A binder for this site has to cover exposed hydrophobic side chains while also satisfying the backbone groups of a strand and the charged residues around them. The target is a Group-specific protein from Vagococcus, possibly just one domain of it.

Target sequence: MLTQAKVAGTVILNQENGHKKFLVKKEHDHVEFVMTEVDANYTSLACILNEIRDEVHLNTTDMDLVELTNINVGNVKMPLFVFSLDEEKNNLSFEQEQFTWEEPSTLREVLQNFQISGVPYLS

The starting binder, a helical miniprotein of 66 residues: MSEAMRKFFKALDENKEKFKKMLAKNPELREQFEEIIKSLEYPESRRILEKALPRFVERYLRLLNQ

The predicted pose of the binder on its target:
């Protein structure tokens, strides 16, 4: 049985004070990256951009791509796209409480639920 | 074709054999490269990806020299 391809994404929020936060999706007992299925007629990047635009309601035209790597969620391998966004350029209120900006220390908890298997770093 | 794309492909072509060997030995880099190439075919993806191409080419060239 073929498994539908998936893609993950997150956004680094650059705050004016120099601090950074990360976009996460809130689940009942944990946080995770934004994830969606990849339509065979589209790229993984297009699918995650559409998810961030349509479900998270962020302005994707103001985002920059920072990193592309692979992660494993359980036994499912998928690409992870990391974007950046400047706080001063965007309306950052969420209509839905499903998404939030988290501190970098929380990112370690997220990474425990996702195993990074790609090239390990930017620059 | 944008200047970023021209520089990206020029750098790859100038190092073609080394680059092919690197991708053959590193499946994760090959998958990353394939995703980049595929994404450049789509206007929405191309726009955001083109801004990142200088960093990707810099990374690839650095890896070739290790």
């Amino acid at each position: 049985m073929l498994t539908q391809a998936k893609v993950a994404g997150t956004v680094i929020l650059n705050q004016e004070n120099g601090h950074k936060k990360f976009l996460v999706k809130k689940e009942h007992d944990h946080v995770e990256f934004v994830m969606t299925e990849v339509d065979a007629n589209y790229t993984s990047l297009a699918c995650i951009l559409n998810e961030i635009r349509d479900e998270v309601h962020l302005n994707t035209t103001d985002m920059d791509l920072v990193e592309l790597t692979n992660i494993n969620v359980g036994n499912v391998k998928m690409p992870l796209f990391v974007f950046s966004l400047d706080e001063e350029k965007n309306n950052l209120s969420f209509e839905q409480e499903q998404f939030t900006w988290e501190e970098p220390s929380t990112l370690r908890e997220v990474l425990q639920n996702f195993q990074i298997s790609g090239v390990p770093y930017l620059s | 074709m944008s200047e970023a794309m021209r520089k990206f492909f020029k750098a790859l072509d100038e190092n073609k054999e080394k680059f092919k060997k690197m991708l053959a030995k590193n499946p994760e880099l090959r998958e990353q490269f394939e995703e980049i190439i595929k994404s450049l075919e789509y206007p929405e993806s191309r726009r955001i990806l083109e801004k990142a191409l200088p960093r990707f080419v810099e990374r690839y060239l650095r890896l070739l020299n290790q």

Every structure and every effect on binding described here is computed, not measured. Each round modifies the incumbent, the best design so far.

Round 1 combines E28→L and A52→L. Binder E28, in helix 2, hydrogen-bonds to target N70, pairs with K77 and rests on S117, while A52, in helix 3, touches target L65. The pair is predicted to weaken binding. No reliable docking emerges; the lost carboxylate is a plausible cause, but the replacements cannot be separated.

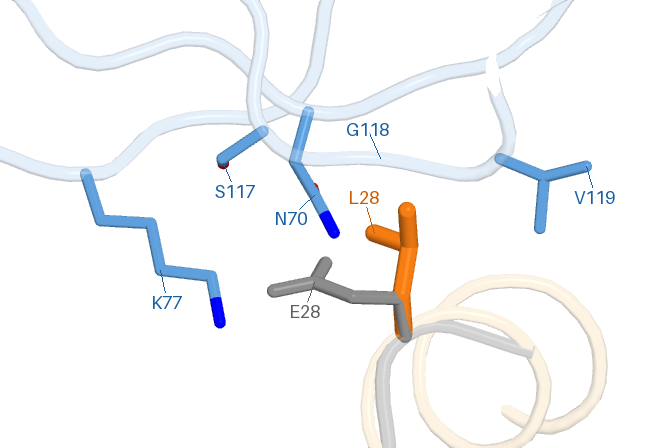
E28→L overlaid on the earlier pose near target N70, K77 and S117, with the old side chain gray, the new one orange and target residues blue. Only one of the repeated predictions is pictured each time, with dashes for its possible hydrogen bonds; the text counts only contacts that most of the models share.

Round 2 tries S45→H in helix 3, where the serine hydrogen-bonds to target T43 and touches L45. Predicted affinity falls sharply. The binder's placement becomes too uncertain for contacts to explain why.

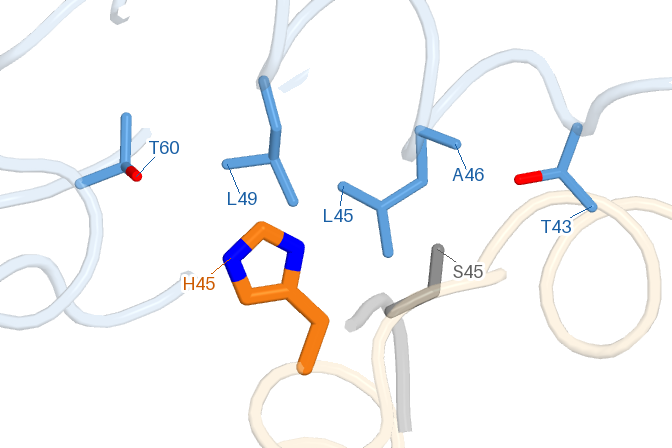
S45→H overlaid on the earlier pose near target T43, L45 and A46.

In round 3, L49→N replaces a binder leucine that only grazes target L65. This is expected to hurt badly, and no dependable pose remains. A polar side chain here may disturb the binder's own hydrophobic packing.

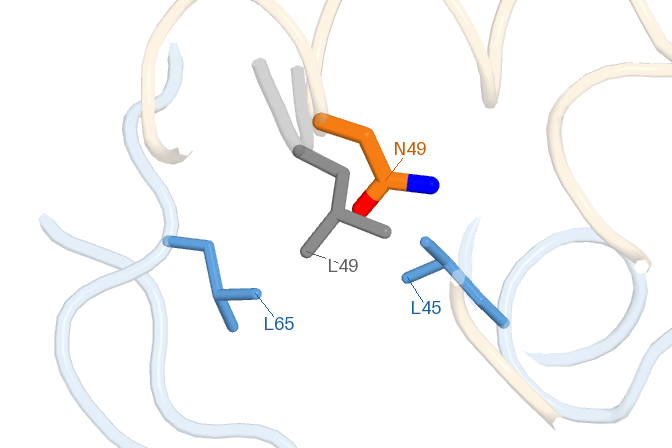
Binder L49→N beside target L45 and L65.

Round 4 makes E28→D, shortening the acid that meets target N70, K77 and S117. The replacement is predicted to strengthen binding and enters the incumbent. Aspartate keeps those contacts and adds a hydrogen bond to S117, suggesting that a shorter reach positions the charge better.

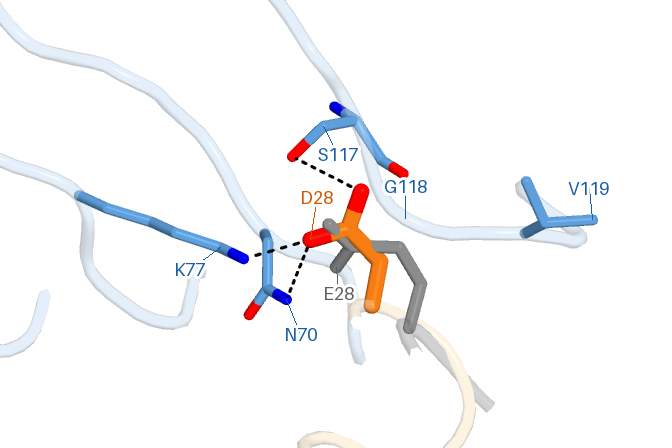
E28→D with target N70, K77 and S117.

Round 5 brings together S45→H and A52→L, replacing the serine at target T43 and L45 and the alanine at target L65. Predicted affinity rises greatly, and both are carried forward. H45 lies against target L45 and A46, while L52 covers target L65 and E67 and forms a backbone-to-backbone hydrogen bond with L65. Binder R47 now engages target D64 and the backbone of T61 and M63, although binder Q32 and E35 lose hydrogen bonds to the target backbone. Helix 3 seems to seat better along the strand. Given round 2, histidine apparently depends on its context, perhaps L52, D28 or both.

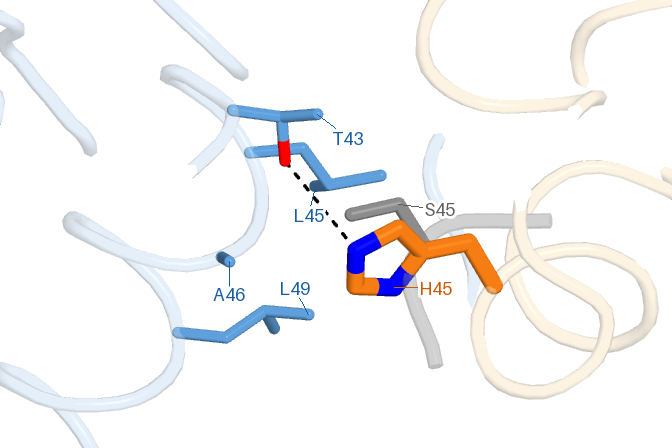
S45→H with target T43, L45, A46 and L49.

Round 6 makes K16→R in helix 1 and L29→F in helix 2, where neither original residue has steady target contact. Together they are predicted to be very damaging. R16 gains a salt bridge to target E67, but the pose shifts. F29 stays off the interface, so its bulk may be rearranging the binder's helices.

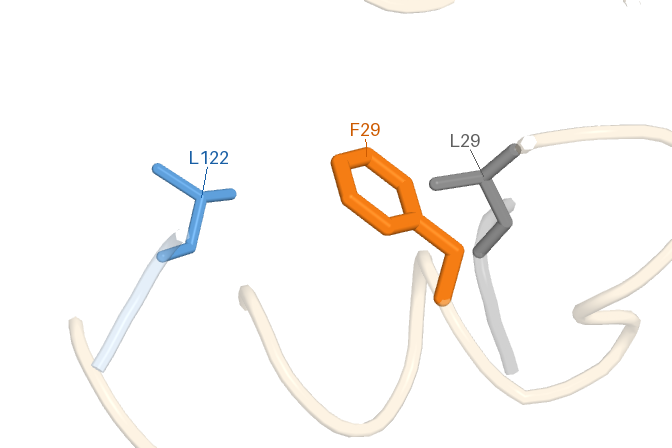
L29→F near target L122, with the old binder overlaid on the new pose.

Round 7 pairs I48→F with R55→I. Binder I48 nestles among target L49, M63, D64 and F83, while R55 hydrogen-bonds to the backbone of target V66 and lies against V66 and Y121. The variant is predicted to diminish binding severely. F48 reaches target T60 but leaves D64 and F83, and I55 scarcely reaches V66. A poorly fitting ring, the missing hydrogen bond or both could be responsible.

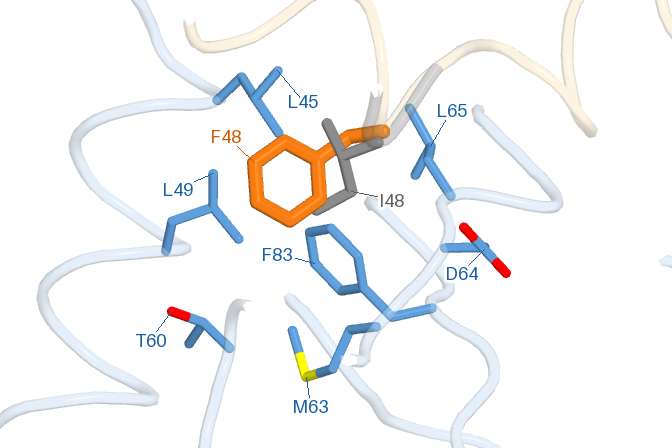
I48→F among target L49, T60, M63, D64 and F83.

In round 8, D28→E lengthens the acid that contacts target N70, K77 and G118. Predicted affinity falls steeply. Glutamate turns to target S117 and abandons N70 and K77, and binder R59 loses its salt bridge to target E67. With the charge unchanged, length is the likely issue.

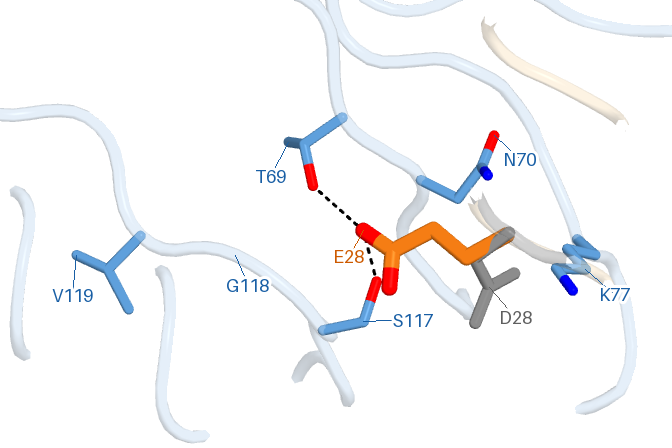
D28→E with target N70, K77, S117 and G118.

Round 9 makes E31→D and L52→A. Binder E31 bonds to target N70 and K77, and L52 covers target L65 and E67. This is expected to hurt considerably. D31 retains only K77, A52 only its packing against L65, and the pose shifts. Binder positions 48 and 52 both lose their backbone bonds to L65, so the shorter side chains may together loosen the hold on the strand.

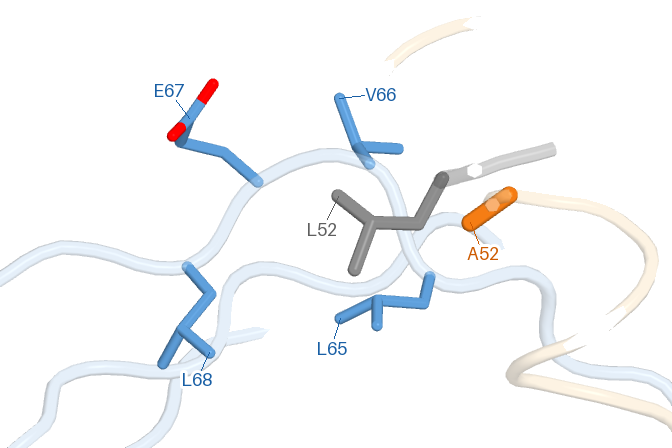
L52→A along target L65, V66, E67 and L68.

Round 10 introduces K38→T and Y42→N; the lysine brushes target T43, and the loop tyrosine rests on it. The pair is predicted to be tolerated, with little change, and the incumbent stays. T38 settles against T43 while N42 loses contact, suggesting that the tyrosine's contact is dispensable.

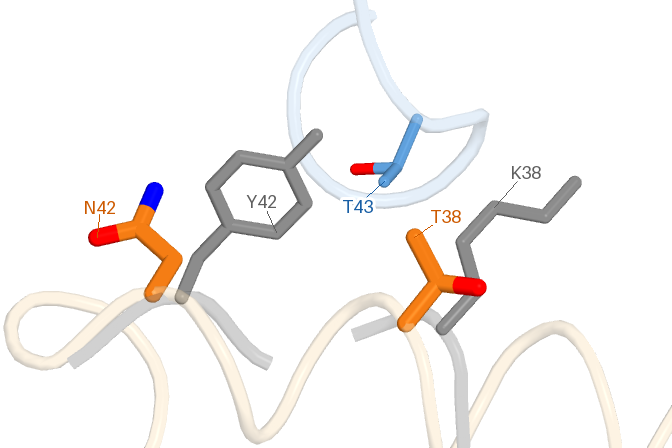
K38→T and Y42→N beside target T43.

Round 11 alters helix 3 with L49→V, K51→M, R55→P and R59→H. Binder L49 grazes target L65, K51 and R59 pair with target D64 and E67 respectively, and R55 bonds to the target V66 backbone. The set is predicted to weaken binding greatly, leaving no trustworthy pose. Proline probably disrupts the helix, and the target's acids lose their partners, but no single cause is isolated.

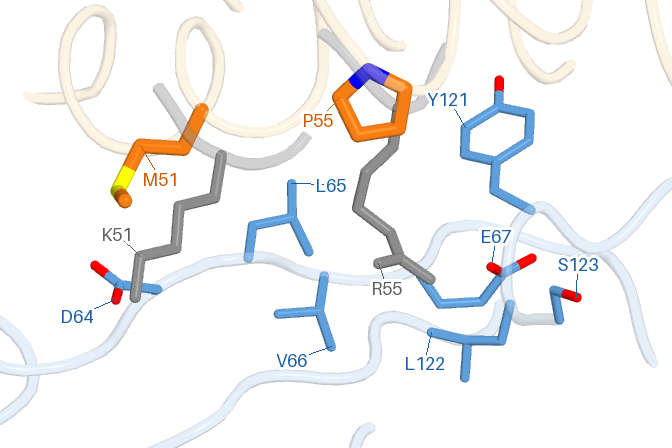
R55→P and K51→M near target D64, V66, E67 and Y121.

Round 12 tests D28→H, replacing the aspartate at target N70, K77 and G118. A large drop in affinity is predicted. Histidine lies against target S117 and G118 without bonding to N70 or K77, so packing apparently cannot stand in for the carboxylate.

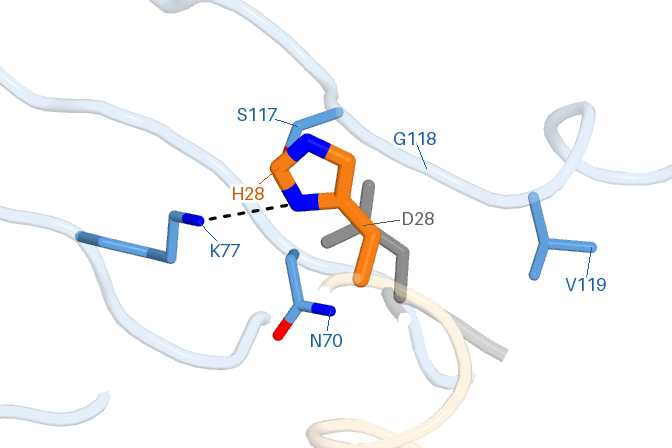
D28→H with target N70, K77, S117 and G118.

Round 13 combines A11→V, Y42→N, P54→V and Y60→F. Of these binder residues, only Y42 steadily touches the target, at T43. The set is predicted to be advantageous, and all four join the incumbent. None of the new residues makes steady target contact, though binder E35 now bonds to the backbone of target S44 and L45, and R59 loses its salt bridge to target E67. Removing proline may steady helix 3, but the credit belongs to the group.

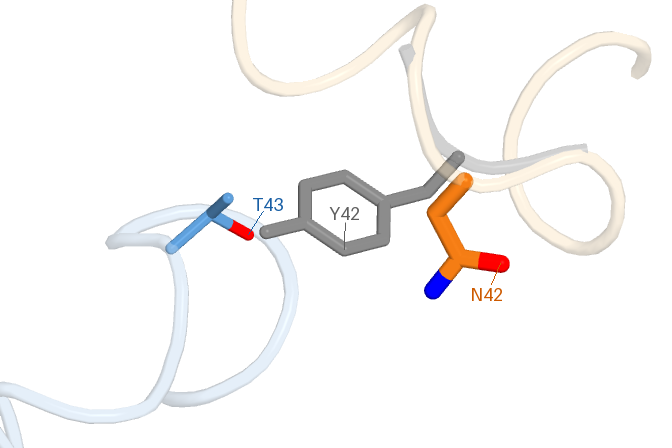
Y42→N beside target T43.

Round 14 makes D28→N, E31→D, K38→S and I48→F. Both acids bond to target N70 and K77, K38 touches target T43, and I48 sits among target L49, M63, D64 and F83. The combination is predicted to be highly damaging. N28 and D31 both miss N70, only D31 holds K77, S38 hardly reaches T43, and F48 again leaves F83. Several losses probably add up.

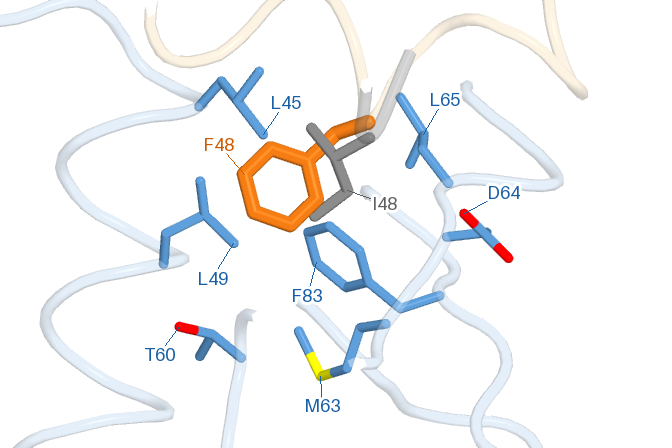
I48→F among target L49, T60, M63 and F83.

Round 15 takes K16→R alone, at a binder position without steady target contact. Predicted affinity is essentially unchanged, so lysine stays. Arginine also remains off the interface, which points toward L29→F as the trouble in round 6, although the background differs.

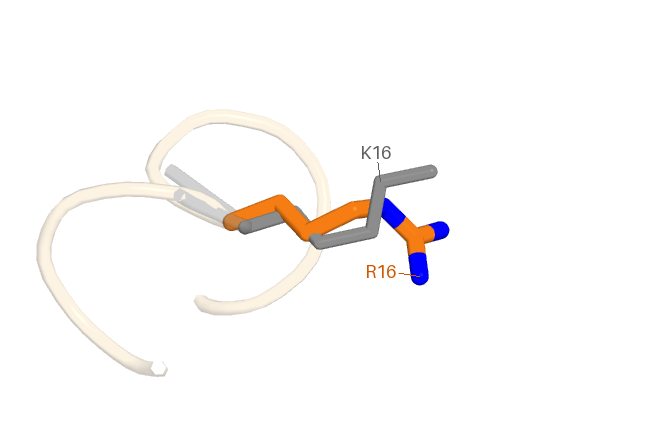
K16→R, with no target residue close enough to draw.

Round 16 couples H45→S with E58→A. Binder H45 covers target L45, A46 and L49, whereas E58 has no steady target partner. The pair is predicted to diminish binding. Serine only skims L45 and A58 stays clear of the target, making lost packing the likelier cause.

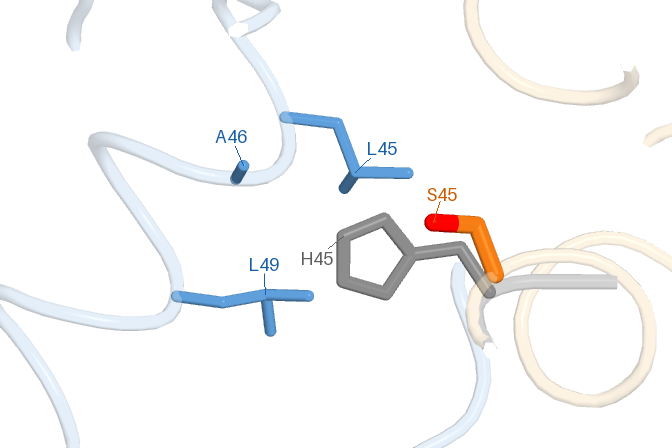
H45→S with target L45, A46 and L49.

Round 17 isolates H45→S, at the same patch of target L45, A46 and L49. Again predicted affinity falls. Serine scarcely reaches L45, and binder S39 loses its contact there too, supporting the idea that the histidine ring supplies useful coverage in this background.

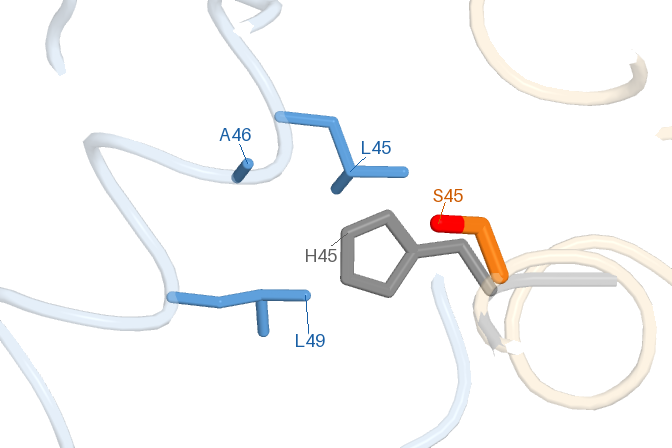
H45→S beside target L45, A46 and L49.

Round 18 makes L29→P and R55→A. Binder L29 has no steady target contact, while R55 bonds to the target V66 backbone and pairs with E67. This is expected to hurt severely, and no credible pose results. Proline may distort helix 2 next to D28, and alanine cannot make arginine's side-chain bonds; either could matter.

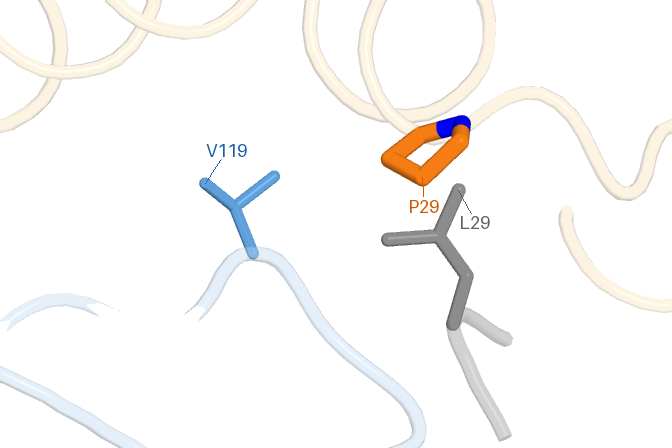
L29→P overlaid on the earlier pose near target V119.

Round 19 tries F19→L in helix 1, where the phenylalanine has no steady target contact. The replacement is predicted to be neutral, and the incumbent stands. Leucine likewise stays off the interface, and a new hydrogen bond from binder Q32 to the target L68 backbone brings no evident gain.

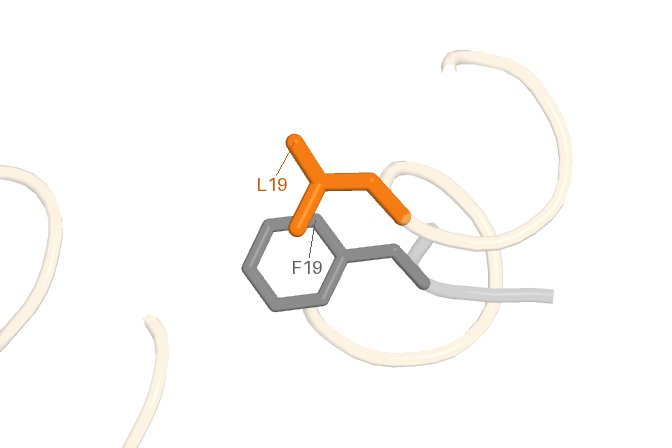
F19→L, with no target residue close enough to draw.

The best design is that of round 13, carrying A11→V, E28→D, Y42→N, S45→H, A52→L, P54→V and Y60→F. It is predicted to bind far better than the start, with a confidently modelled interface.

Final sequence: MSEAMRKFFKVLDENKEKFKKMLAKNPDLREQFEEIIKSLENPEHRRILEKLLVRFVERFLRLLNQ

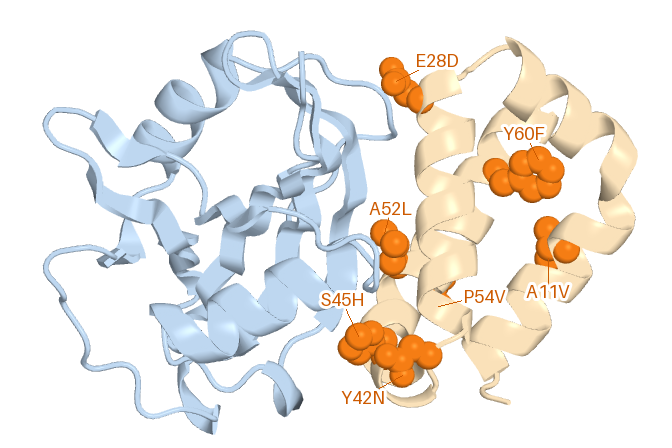
The final complex, with the target pale blue, the binder pale orange and side chains that differ from the start as orange spheres.

The predictions favor a binder whose helix 2 offers acids of particular lengths to target N70 and K77: aspartate at 28 and, less certainly, glutamate at 31. Binder E35, never varied, ties the same helix to the backbone of target S44 and L45.

On helix 3, they favor histidine at 45 over target L45, A46 and L49, in the company of D28 and L52. Combined replacements suggest isoleucine at 48 for the patch around target M63 and F83, and leucine at 52 against target L65, with both backbones bonded to L65. Basic side chains at binder 47, 51 and 55 complement target D64, E67 and the nearby backbone.

The predictions argue against lengthening or neutralizing the acid at binder 28 and against asparagine at binder 49. On the weaker evidence of combined replacements, they also disfavor phenylalanine at 29 or 48, loss of the arginine at 55, and proline within either binding helix.